# Substitutions in a nanobody against a glutamate synthase domain protein

An arginine on a target loop stood out at this site, met by acidic and aromatic side chains from the nanobody's CDR2. The target was a glutamate synthase alpha subunit C-terminal domain-containing protein from Planctomycetia. All structures here were predicted, and every outcome was computed from them rather than measured.

Target sequence: MTEPEPPPPIAVPELRDYHQINAEIVRRLNRGETHVRLEGVERQRLLVAGLTGPWEATVELVGDAGPELAAGMDAPGIVVVCRGSSADGAGSGLKAGSLLLHGPTGTAVGYAQAGGLIVALGPVGPRAGLRMSGGELVLSTSAGPLAGEGQTGGRLYLPTTDVGPHAGWNARGGVRSTVDAALRARLRFS

Starting nanobody (VHH): EVQLVESGGGVVQPGRSLRLSCAASGFTISSYVMHWVRQAPGKGLEWIGNIFDDGSTLYNPSLKSLVTISRDDSTNTLYLQMNSLRAEDTAIYYCARVTVGKWIDIYWGKGTLVTVSS

Folding the sequences together gives this model.
């Protein structure tokens, strides 16, 4: 039995703006694709923003994402994977679904996150989890200042000792834990 | 059964180079994104870099000139080359396999200790 040939990637530079790119993602998901790959990502803003639906799939970005990657996504079966770096506000307002950031990310990752899961494997900038109200945000490396600023809910997993100045400033709720404890509890070890 | 076994750690003098290995079994290493991560005493995890299924790599900018990640598909082994070692490179070094399906799953090895000391 032969494996079907995977669908061609979305060639991002051939589309004019994030509206067109996001619409193509939705069309592919509606056709039943379970792995939608974007190539040539060069800091376009709002990629995958507002994606809402019942799909089960991976949306993978090859390149460097611009601001507000996956902002406001409410798609519990979607995992967005950014292979490169991402800019400010990745996962802002995330409601459901997962965002995996392989590379460095900018300020305010998970700003106002209300649900879902964000895993930042690379370094993150200041104000990670600003005003977070729900979901899980995993910061695997050194965070900039003000991680968890204004947090009201959700779980923020911080690096153990190098959390940056003023972690939790003006927080009014939520849980802030070390990334070692959270990662070991959620991740498999051989 | 999936296993990741790091090796090559030990005591090494500052300024020297060291290559760590991560032997994988139970899966094909070139089918997944593999990461190297380290944890220095009293510090959180620090991402070193990764190698994607297509062989492309991405590195922590603060370490980029000092490290190289490669793999040998014939031996199913991931490597981390580290140059110009310093005391602050003392850490437990882990390889990790990242899988994405309905969930994000990260499988960690047991780690290998590198101590940079004169």
């Amino acid at each position: 039995m032969t494996e079907p040939e995977p669908p061609p990637p979305i060639a991002v530079p051939e589309l004019r703006d994030y509206h067109q790119i996001n619409a193509e993602i939705v069309r592919r998901l509606n056709r039943g694709e379970t792995h939608v790959r974007l190539e040539g990502v060069e800091r376009q803003r709002l990629l995958v923003a507002g994606l809402t639906g019942p799909w089960e799939a991976t949306v993978e970005l090859v390149g460097d994402a611009g601001p507000e990657l996956a902002a406001g996504m409410d798609a519990p079966g979607i995992v967005v994977v950014c292979r490169g770096s991402s800019a400010d506000g990745a996962g802002s307002g995330l409601k459901a679904g997962s965002l995996l950031l392989h590379g460095p990310t900018g300020t305010a990752v998970g700003y106002a996150q209300a649900g879902g899961l964000i895993v930042a494997l690379g370094p993150v900038g200041p104000r990670a989890g600003l005003r977070m109200s729900g979901g899980e945000l995993v910061l695997s490396t050194s965070a900039g200042p003000l991680a968890g600023e204004g947090q009201t809910g959700g779980r923020l997993y911080l690096p153990t000792t190098d959390v940056g100045p003023h972690a939790g400033w003006n927080a009014r709720g939520g849980v802030r834990s070390t990334v070692d404890a959270a990662l070991r509890a959620r991740l498999r070890f051989s | 059964e999936v296993q990741l076994v790091e090796s090559g750690g030990g005591v090494v003098q500052p300024g020297r180079s060291l290559r760590l290995s991560c032997a994988a079994s139970g899966f094909t290493i070139s089918s997944y994104v593999m990461h190297w991560v380290r944890q220095a005493p009293g510090k959180g995890l620090e991402w070193i870099g990764n190698i994607f299924d297509d062989g492309s790599t991405l590195y922590n900018p603060s370490l980029k000139s000092l490290v190289t990640i490669s793999r040998d598909d014939s031996t199913n082994t991931l490597y981390l080359q580290m140059n110009s070692l310093r005391a602050e490179d003392t850490a437990i070094y882990y390889c990790a396999r990242v899988t994405v399906g309905k969930w994000i799953d990260i499988y960690w090895g047991k780690g290998t200790l590198v101590t940079v000391s004169s």

Numbering ran sequentially along each chain, without an antibody scheme. At the start, binder D53 and D54 formed salt bridges with that arginine, target R83. Binder V33, H35 and F52 gathered around target H102, while CDR3 lay against hydrophobic strand residues, including target V79 and L100. Each mutant was built on and compared with the reference, the best design so far.

## 1. W103T/I106V

W103T/I106V was predicted to be beneficial and became the reference. In CDR3, W103 had made no steady contact, whereas T103 hydrogen-bonded to the backbone of target F189 and packed against F189 and S190. Binder I106 had rested on target L187, which the shorter valine only grazed. The threonine's contacts offered the likelier explanation, although neither substitution was tested alone.

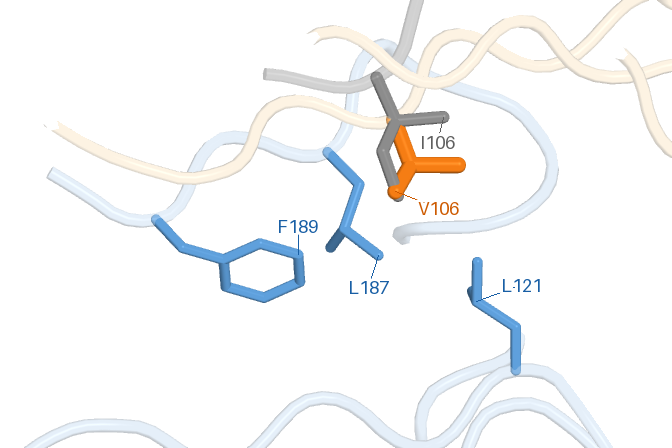
I106V is shown with the old side chain in gray, the new one in orange, and target L121, L187 and F189 in blue. The close-ups each come from a single predicted structure, whose polar contacts are dashed; the description keeps to bonds found in a majority of the models.

## 2. D54E/V100G

The predicted effect of D54E/V100G was about neutral, so the reference stayed. Binder D54 had bridged to target R37 and R83, but glutamate kept only R83. Glycine gave up most of the valine's packing on target V79 and V81, while the neighbouring binder G101 gained a backbone hydrogen bond to target T58. Gains and losses may have cancelled.

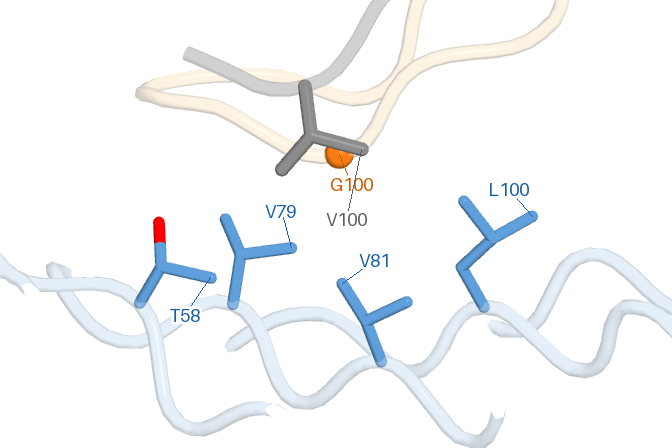
V100G is shown beside target T58, V79, V81 and L100.

## 3. S56D/I104T

S56D/I104T was a far poorer predicted binder and could not be placed reliably. Binder S56 had hydrogen-bonded to target R83. Binder I104 had covered target V79, L100, L117 and V119 while pairing its backbone with F189. A smaller, polar threonine plausibly suited that hydrophobic surface badly, though S56D may have contributed.

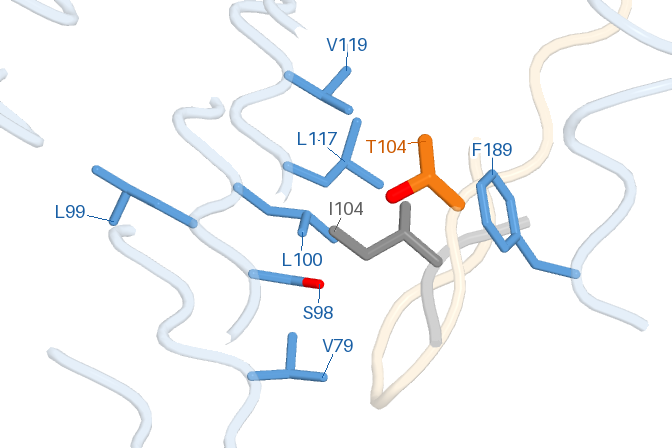
I104T appears among target V79, L100, L117, V119 and F189.

## 4. L58S/T103I

Predicted affinity was much lower for L58S/T103I. In CDR2, serine lost the leucine's packing on target G84 and only brushed R83. Isoleucine, lacking a hydroxyl, could not reproduce the hydrogen bond from binder T103 to target F189, and it scarcely reached target R188. Either loss could have mattered.

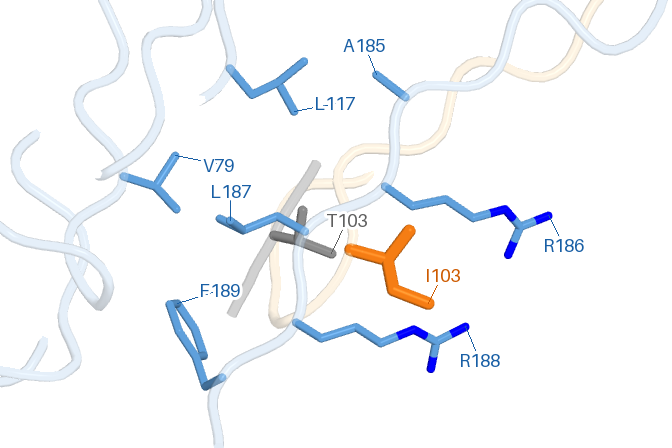
T103I is drawn with target L187, R188 and F189.

## 5. V98N/V106F

V98N/V106F was predicted to be strongly deleterious, and no dependable pose emerged. Binder V98 had sat against target L100, H102 and L121, a largely nonpolar setting in which an amide might go unsatisfied. At binder position 106, phenylalanine added bulk near target L121 and L187. The two effects could not be separated.

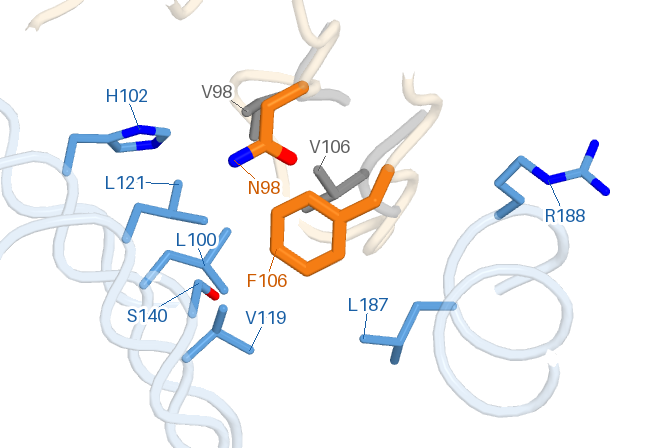
V98N/V106F is shown near target L100, H102, L121 and L187.

## 6. K102N/V106Y

K102N/V106Y had a large negative predicted effect and left the pose uncertain. Asparagine removed the charge behind a salt bridge from binder K102 to target E56. Tyrosine put a large ring where binder V106 had lightly touched target L121 and L187. Lost attraction, crowding or both may have been responsible.

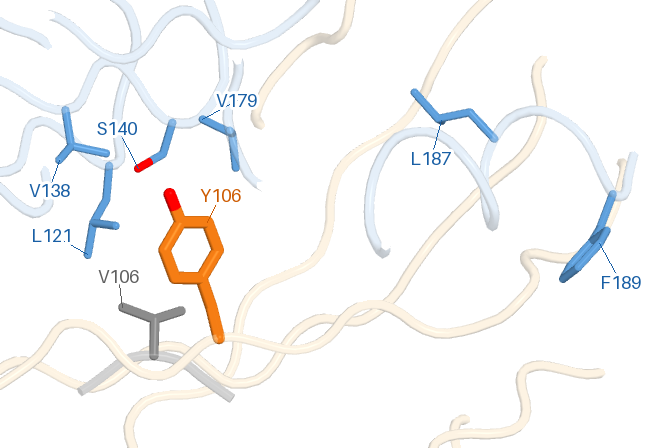
V106Y appears with target L121, S140, L187 and F189.

## 7. D54W/K102R

With D54W/K102R, predicted affinity fell sharply, and the complex was not modelled with confidence. Tryptophan could not replace the salt bridges from binder D54 to target R37 and R83. Arginine retained the charge that binder K102 had offered target E56, making D54W the more likely, though unproven, cause.

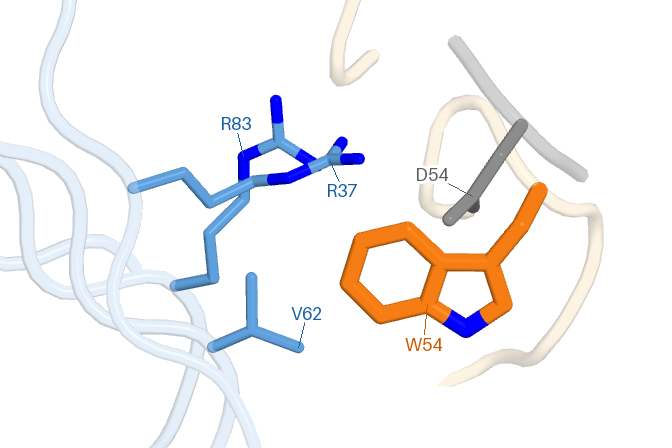
D54W is drawn beside target R37, V62 and R83.

## 8. V106Y/Y107F

V106Y/Y107F was a much poorer predicted binder. Both CDR3 positions nevertheless gained packing, Y106 on target L121 and F107 on target R188. Elsewhere, binder L45, W47 and V98 lost contact with target T141, P104 and H102, respectively. Accommodating the rings may have disturbed the wider interface.

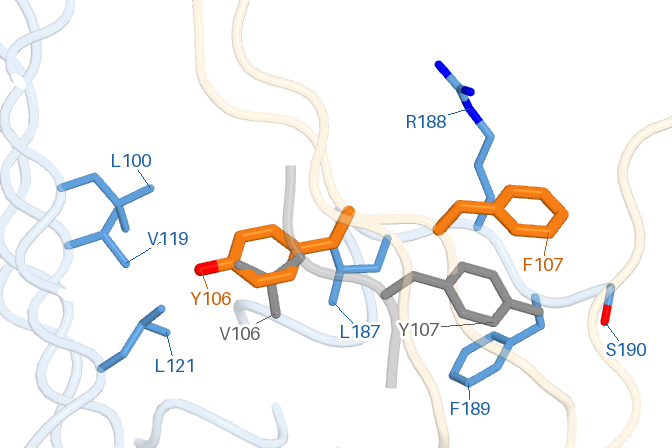
V106Y/Y107F is shown with target L121, L187, R188 and F189.

## 9. N50G/F52W

The predicted effect of N50G/F52W was strongly negative. Glycine removed the faint contact between binder N50 and target H102, while tryptophan lay against target R83 and H102 as phenylalanine had. These modest contact changes did not explain so large a decline.

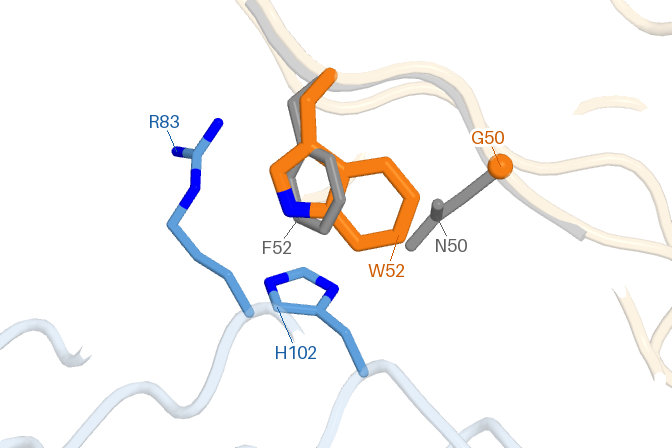
N50G/F52W appears next to target R83 and H102.

## 10. T103Y/I104V

T103Y/I104V was predicted to be highly deleterious and gave no trustworthy pose. Tyrosine probably could not put its hydroxyl where binder T103 had met the backbone of target F189. Valine preserved the hydrophobic character of binder I104 but offered less reach across the target's strands. Neither substitution was isolated.

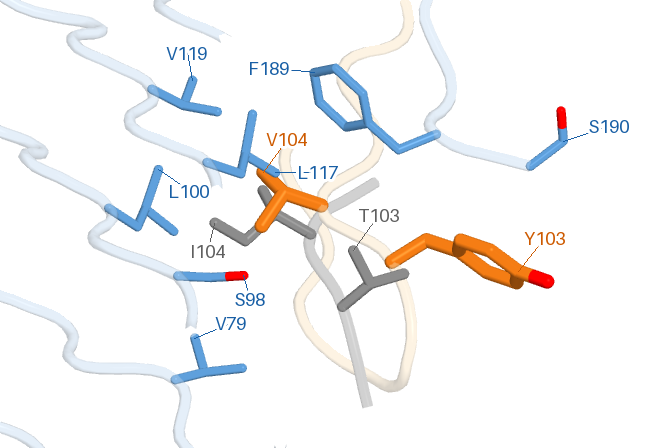
T103Y/I104V is drawn among target V79, L100, V119, F189 and S190.

## 11. V100L/I104M

Predicted affinity was far lower for V100L/I104M, whose placement remained unresolved. Binder V100 had packed against target V79 and V81, adjoining the patch under binder I104. Both replacements were hydrophobic but longer and without beta branching, suggesting that shape mattered on this surface as well as hydrophobicity.

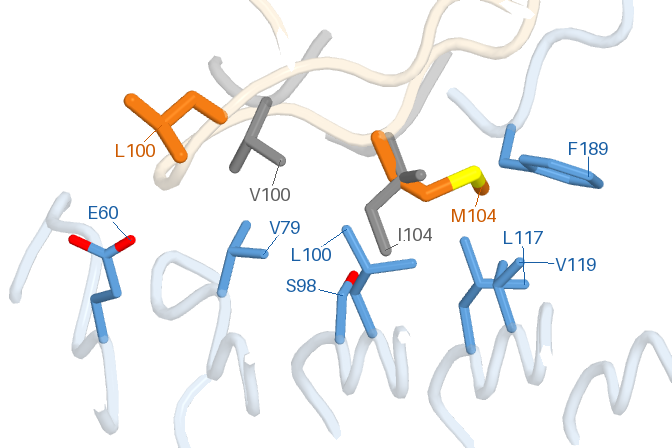
V100L/I104M is laid onto the earlier design's pose, with target V79, L100, L117 and V119.

## 12. S56F/Y107L

S56F/Y107L was a poorer predicted binder. Phenylalanine exchanged the hydrogen bond from binder S56 to target R83 for a glancing contact. Neither tyrosine nor leucine at binder position 107 touched the target steadily, so the lost hydrogen bond was the more visible explanation.

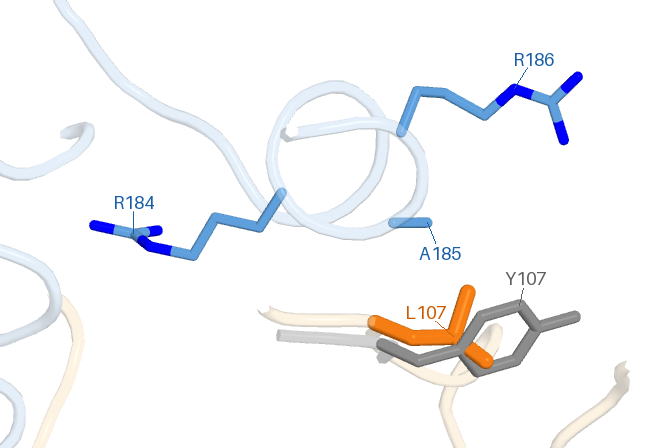
Y107L is shown near target R184, A185 and R186.

## 13. S31D/V100G

Predicted affinity was higher for S31D/V100G, which became the reference. Binder position 31, in CDR1, made no steady contact before or after. In CDR3, the valine's packing gave way to backbone hydrogen bonds from G100 and G101 to target T58. Glycine may have let the loop settle against that strand. However, V100G had been about neutral alongside D54E, so either D54E had masked a benefit or S31D contributed indirectly.

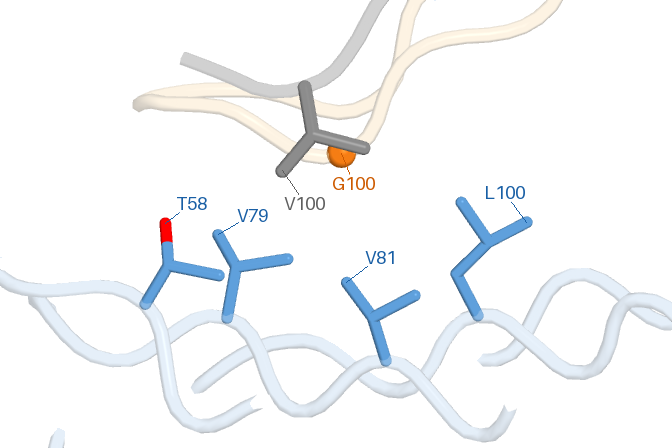
V100G appears with target T58, V79, V81 and L100.

## 14. F52N/L58E

F52N/L58E was predicted to be severely deleterious. Asparagine hydrogen-bonded to target R83 but surrendered the ring's packing on R83 and H102. Glutamate replaced the leucine's contact on target G84 with a negative charge near target D64, probably a repulsive pairing. The salt bridge from binder D54 to target R83 also disappeared.

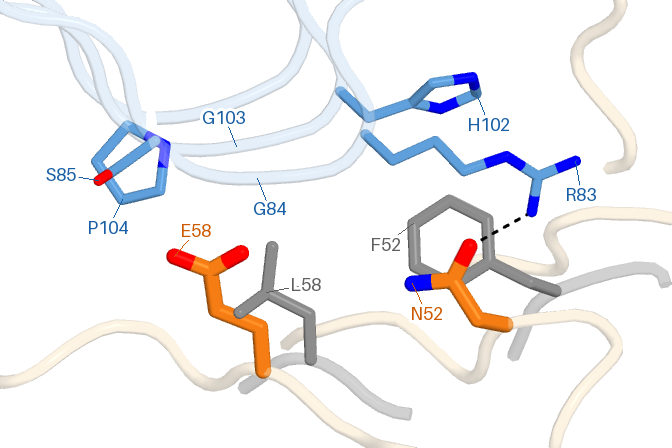
F52N/L58E is drawn beside target R83, G84 and H102.

## 15. V33A/T99A

V33A/T99A had a positive predicted effect and was carried forward as the reference. In CDR1, A33 only skimmed target H102, where valine had packed, and binder position 99 stayed in marginal contact with target L100. Backbone hydrogen bonds were also lost, including that from binder G100 to target T58. The contacts did not account for the improvement.

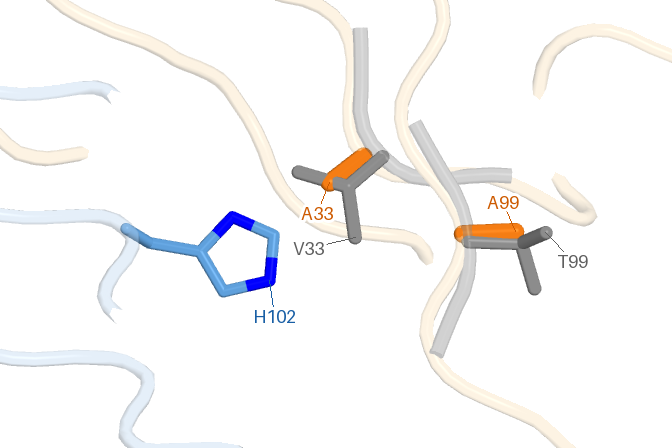
V33A/T99A is shown with target H102.

## 16. A33S/Y107L

For A33S/Y107L, predicted affinity dropped steeply. Serine still grazed target H102, but binder H35 lost both its hydrogen bond and its packing there. Leucine lost the tyrosine's slight contact with target A185. The new hydroxyl may have unsettled the histidine pairing, although Y107L had also appeared in an earlier unfavorable mutant.

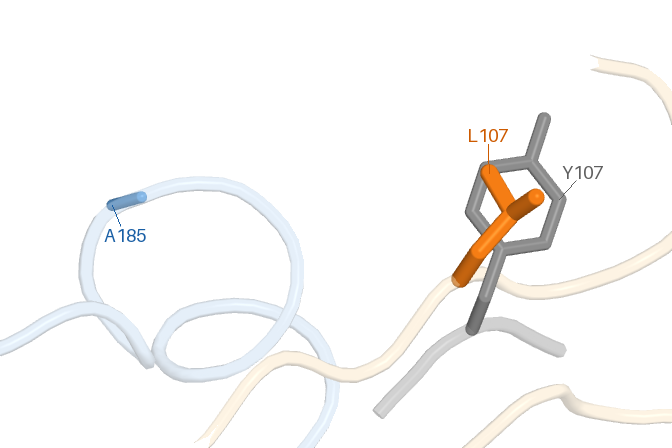
Y107L appears beside target A185.

## 17. H35N/F52E

H35N/F52E was a far poorer predicted binder, and its pose shifted. Binder H35 had engaged target H102 and L121, and binder F52 had covered target R83 and H102. Neither replacement held a steady contact, and framework W108 lost its hold on target R184 and A185. Removing both rings probably deprived the nanobody of an anchor.

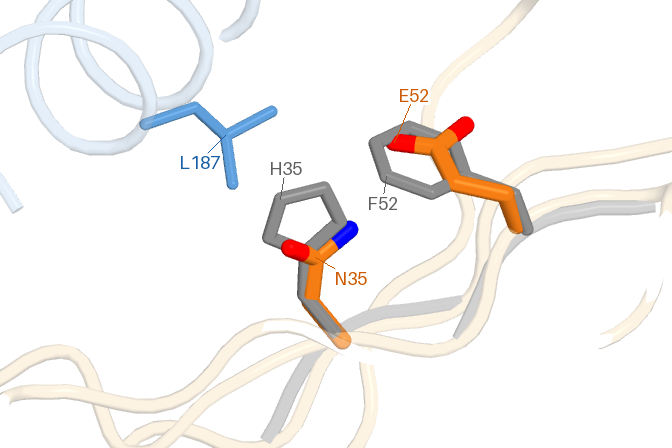
H35N/F52E is shown with the old binder laid onto the new pose and target L187 drawn.

## 18. D53E/D54F

The predicted effect of D53E/D54F was large and negative. Binder E53 kept a salt bridge to target R83, whereas F54 lost the aspartate's bridge and found no steady partner. Together with the D54E and D54W mutants, this suggested a preference for an acid at binder position 54.

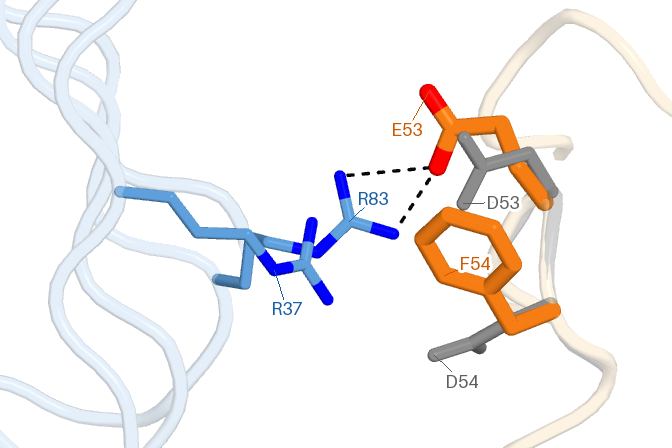
D53E/D54F is drawn with target R37 and R83.

## The best design and what the predictions favored

Mutant 15 ranked highest and was a far better predicted binder than the start, with a confidently modelled interface. It carried S31D/V33A/T99A/V100G/W103T/I106V.

Final nanobody: EVQLVESGGGVVQPGRSLRLSCAASGFTISDYAMHWVRQAPGKGLEWIGNIFDDGSTLYNPSLKSLVTISRDDSTNTLYLQMNSLRAEDTAIYYCARVAGGKTIDVYWGKGTLVTVSS

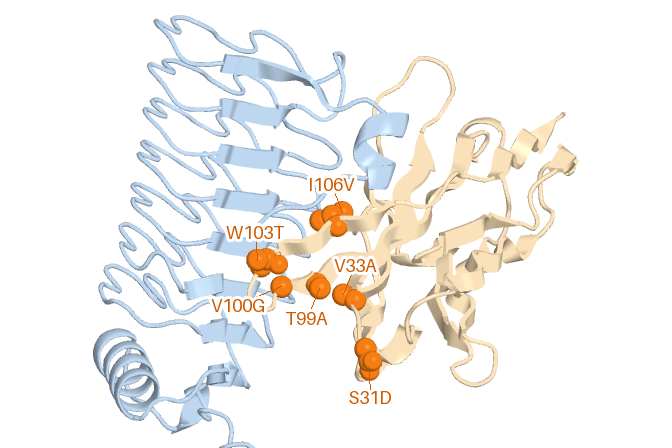
The whole final complex is shown with the target in pale blue, the binder in pale orange and side chains that differ from the start as orange spheres.

Because substitutions came in pairs, preferences at single positions remained inferences. Around target R83 and H102, the predictions favored a binder with acids at 53 and 54, a small hydrogen-bonding serine at 56, histidine at 35, phenylalanine at 52 and leucine at 58. Framework V37, L45, W47 and W108 supplied further packing but were never varied.

On the target's hydrophobic strands, the predictions favored beta-branched, nonpolar side chains, namely binder V98 and I104, with the latter's backbone paired to target F189. Binder D105, also unvaried, complemented target R188. Around these contacts, the preferred binder residues were small: alanine at 33 and 99, glycine at 100, threonine at 103 and valine at 106.

The predictions argued against aromatic residues at binder positions 54, 103 and 106, polar replacements at 98 and 104, any of the tested reshaping of I104, and an acid at 58 facing target D64.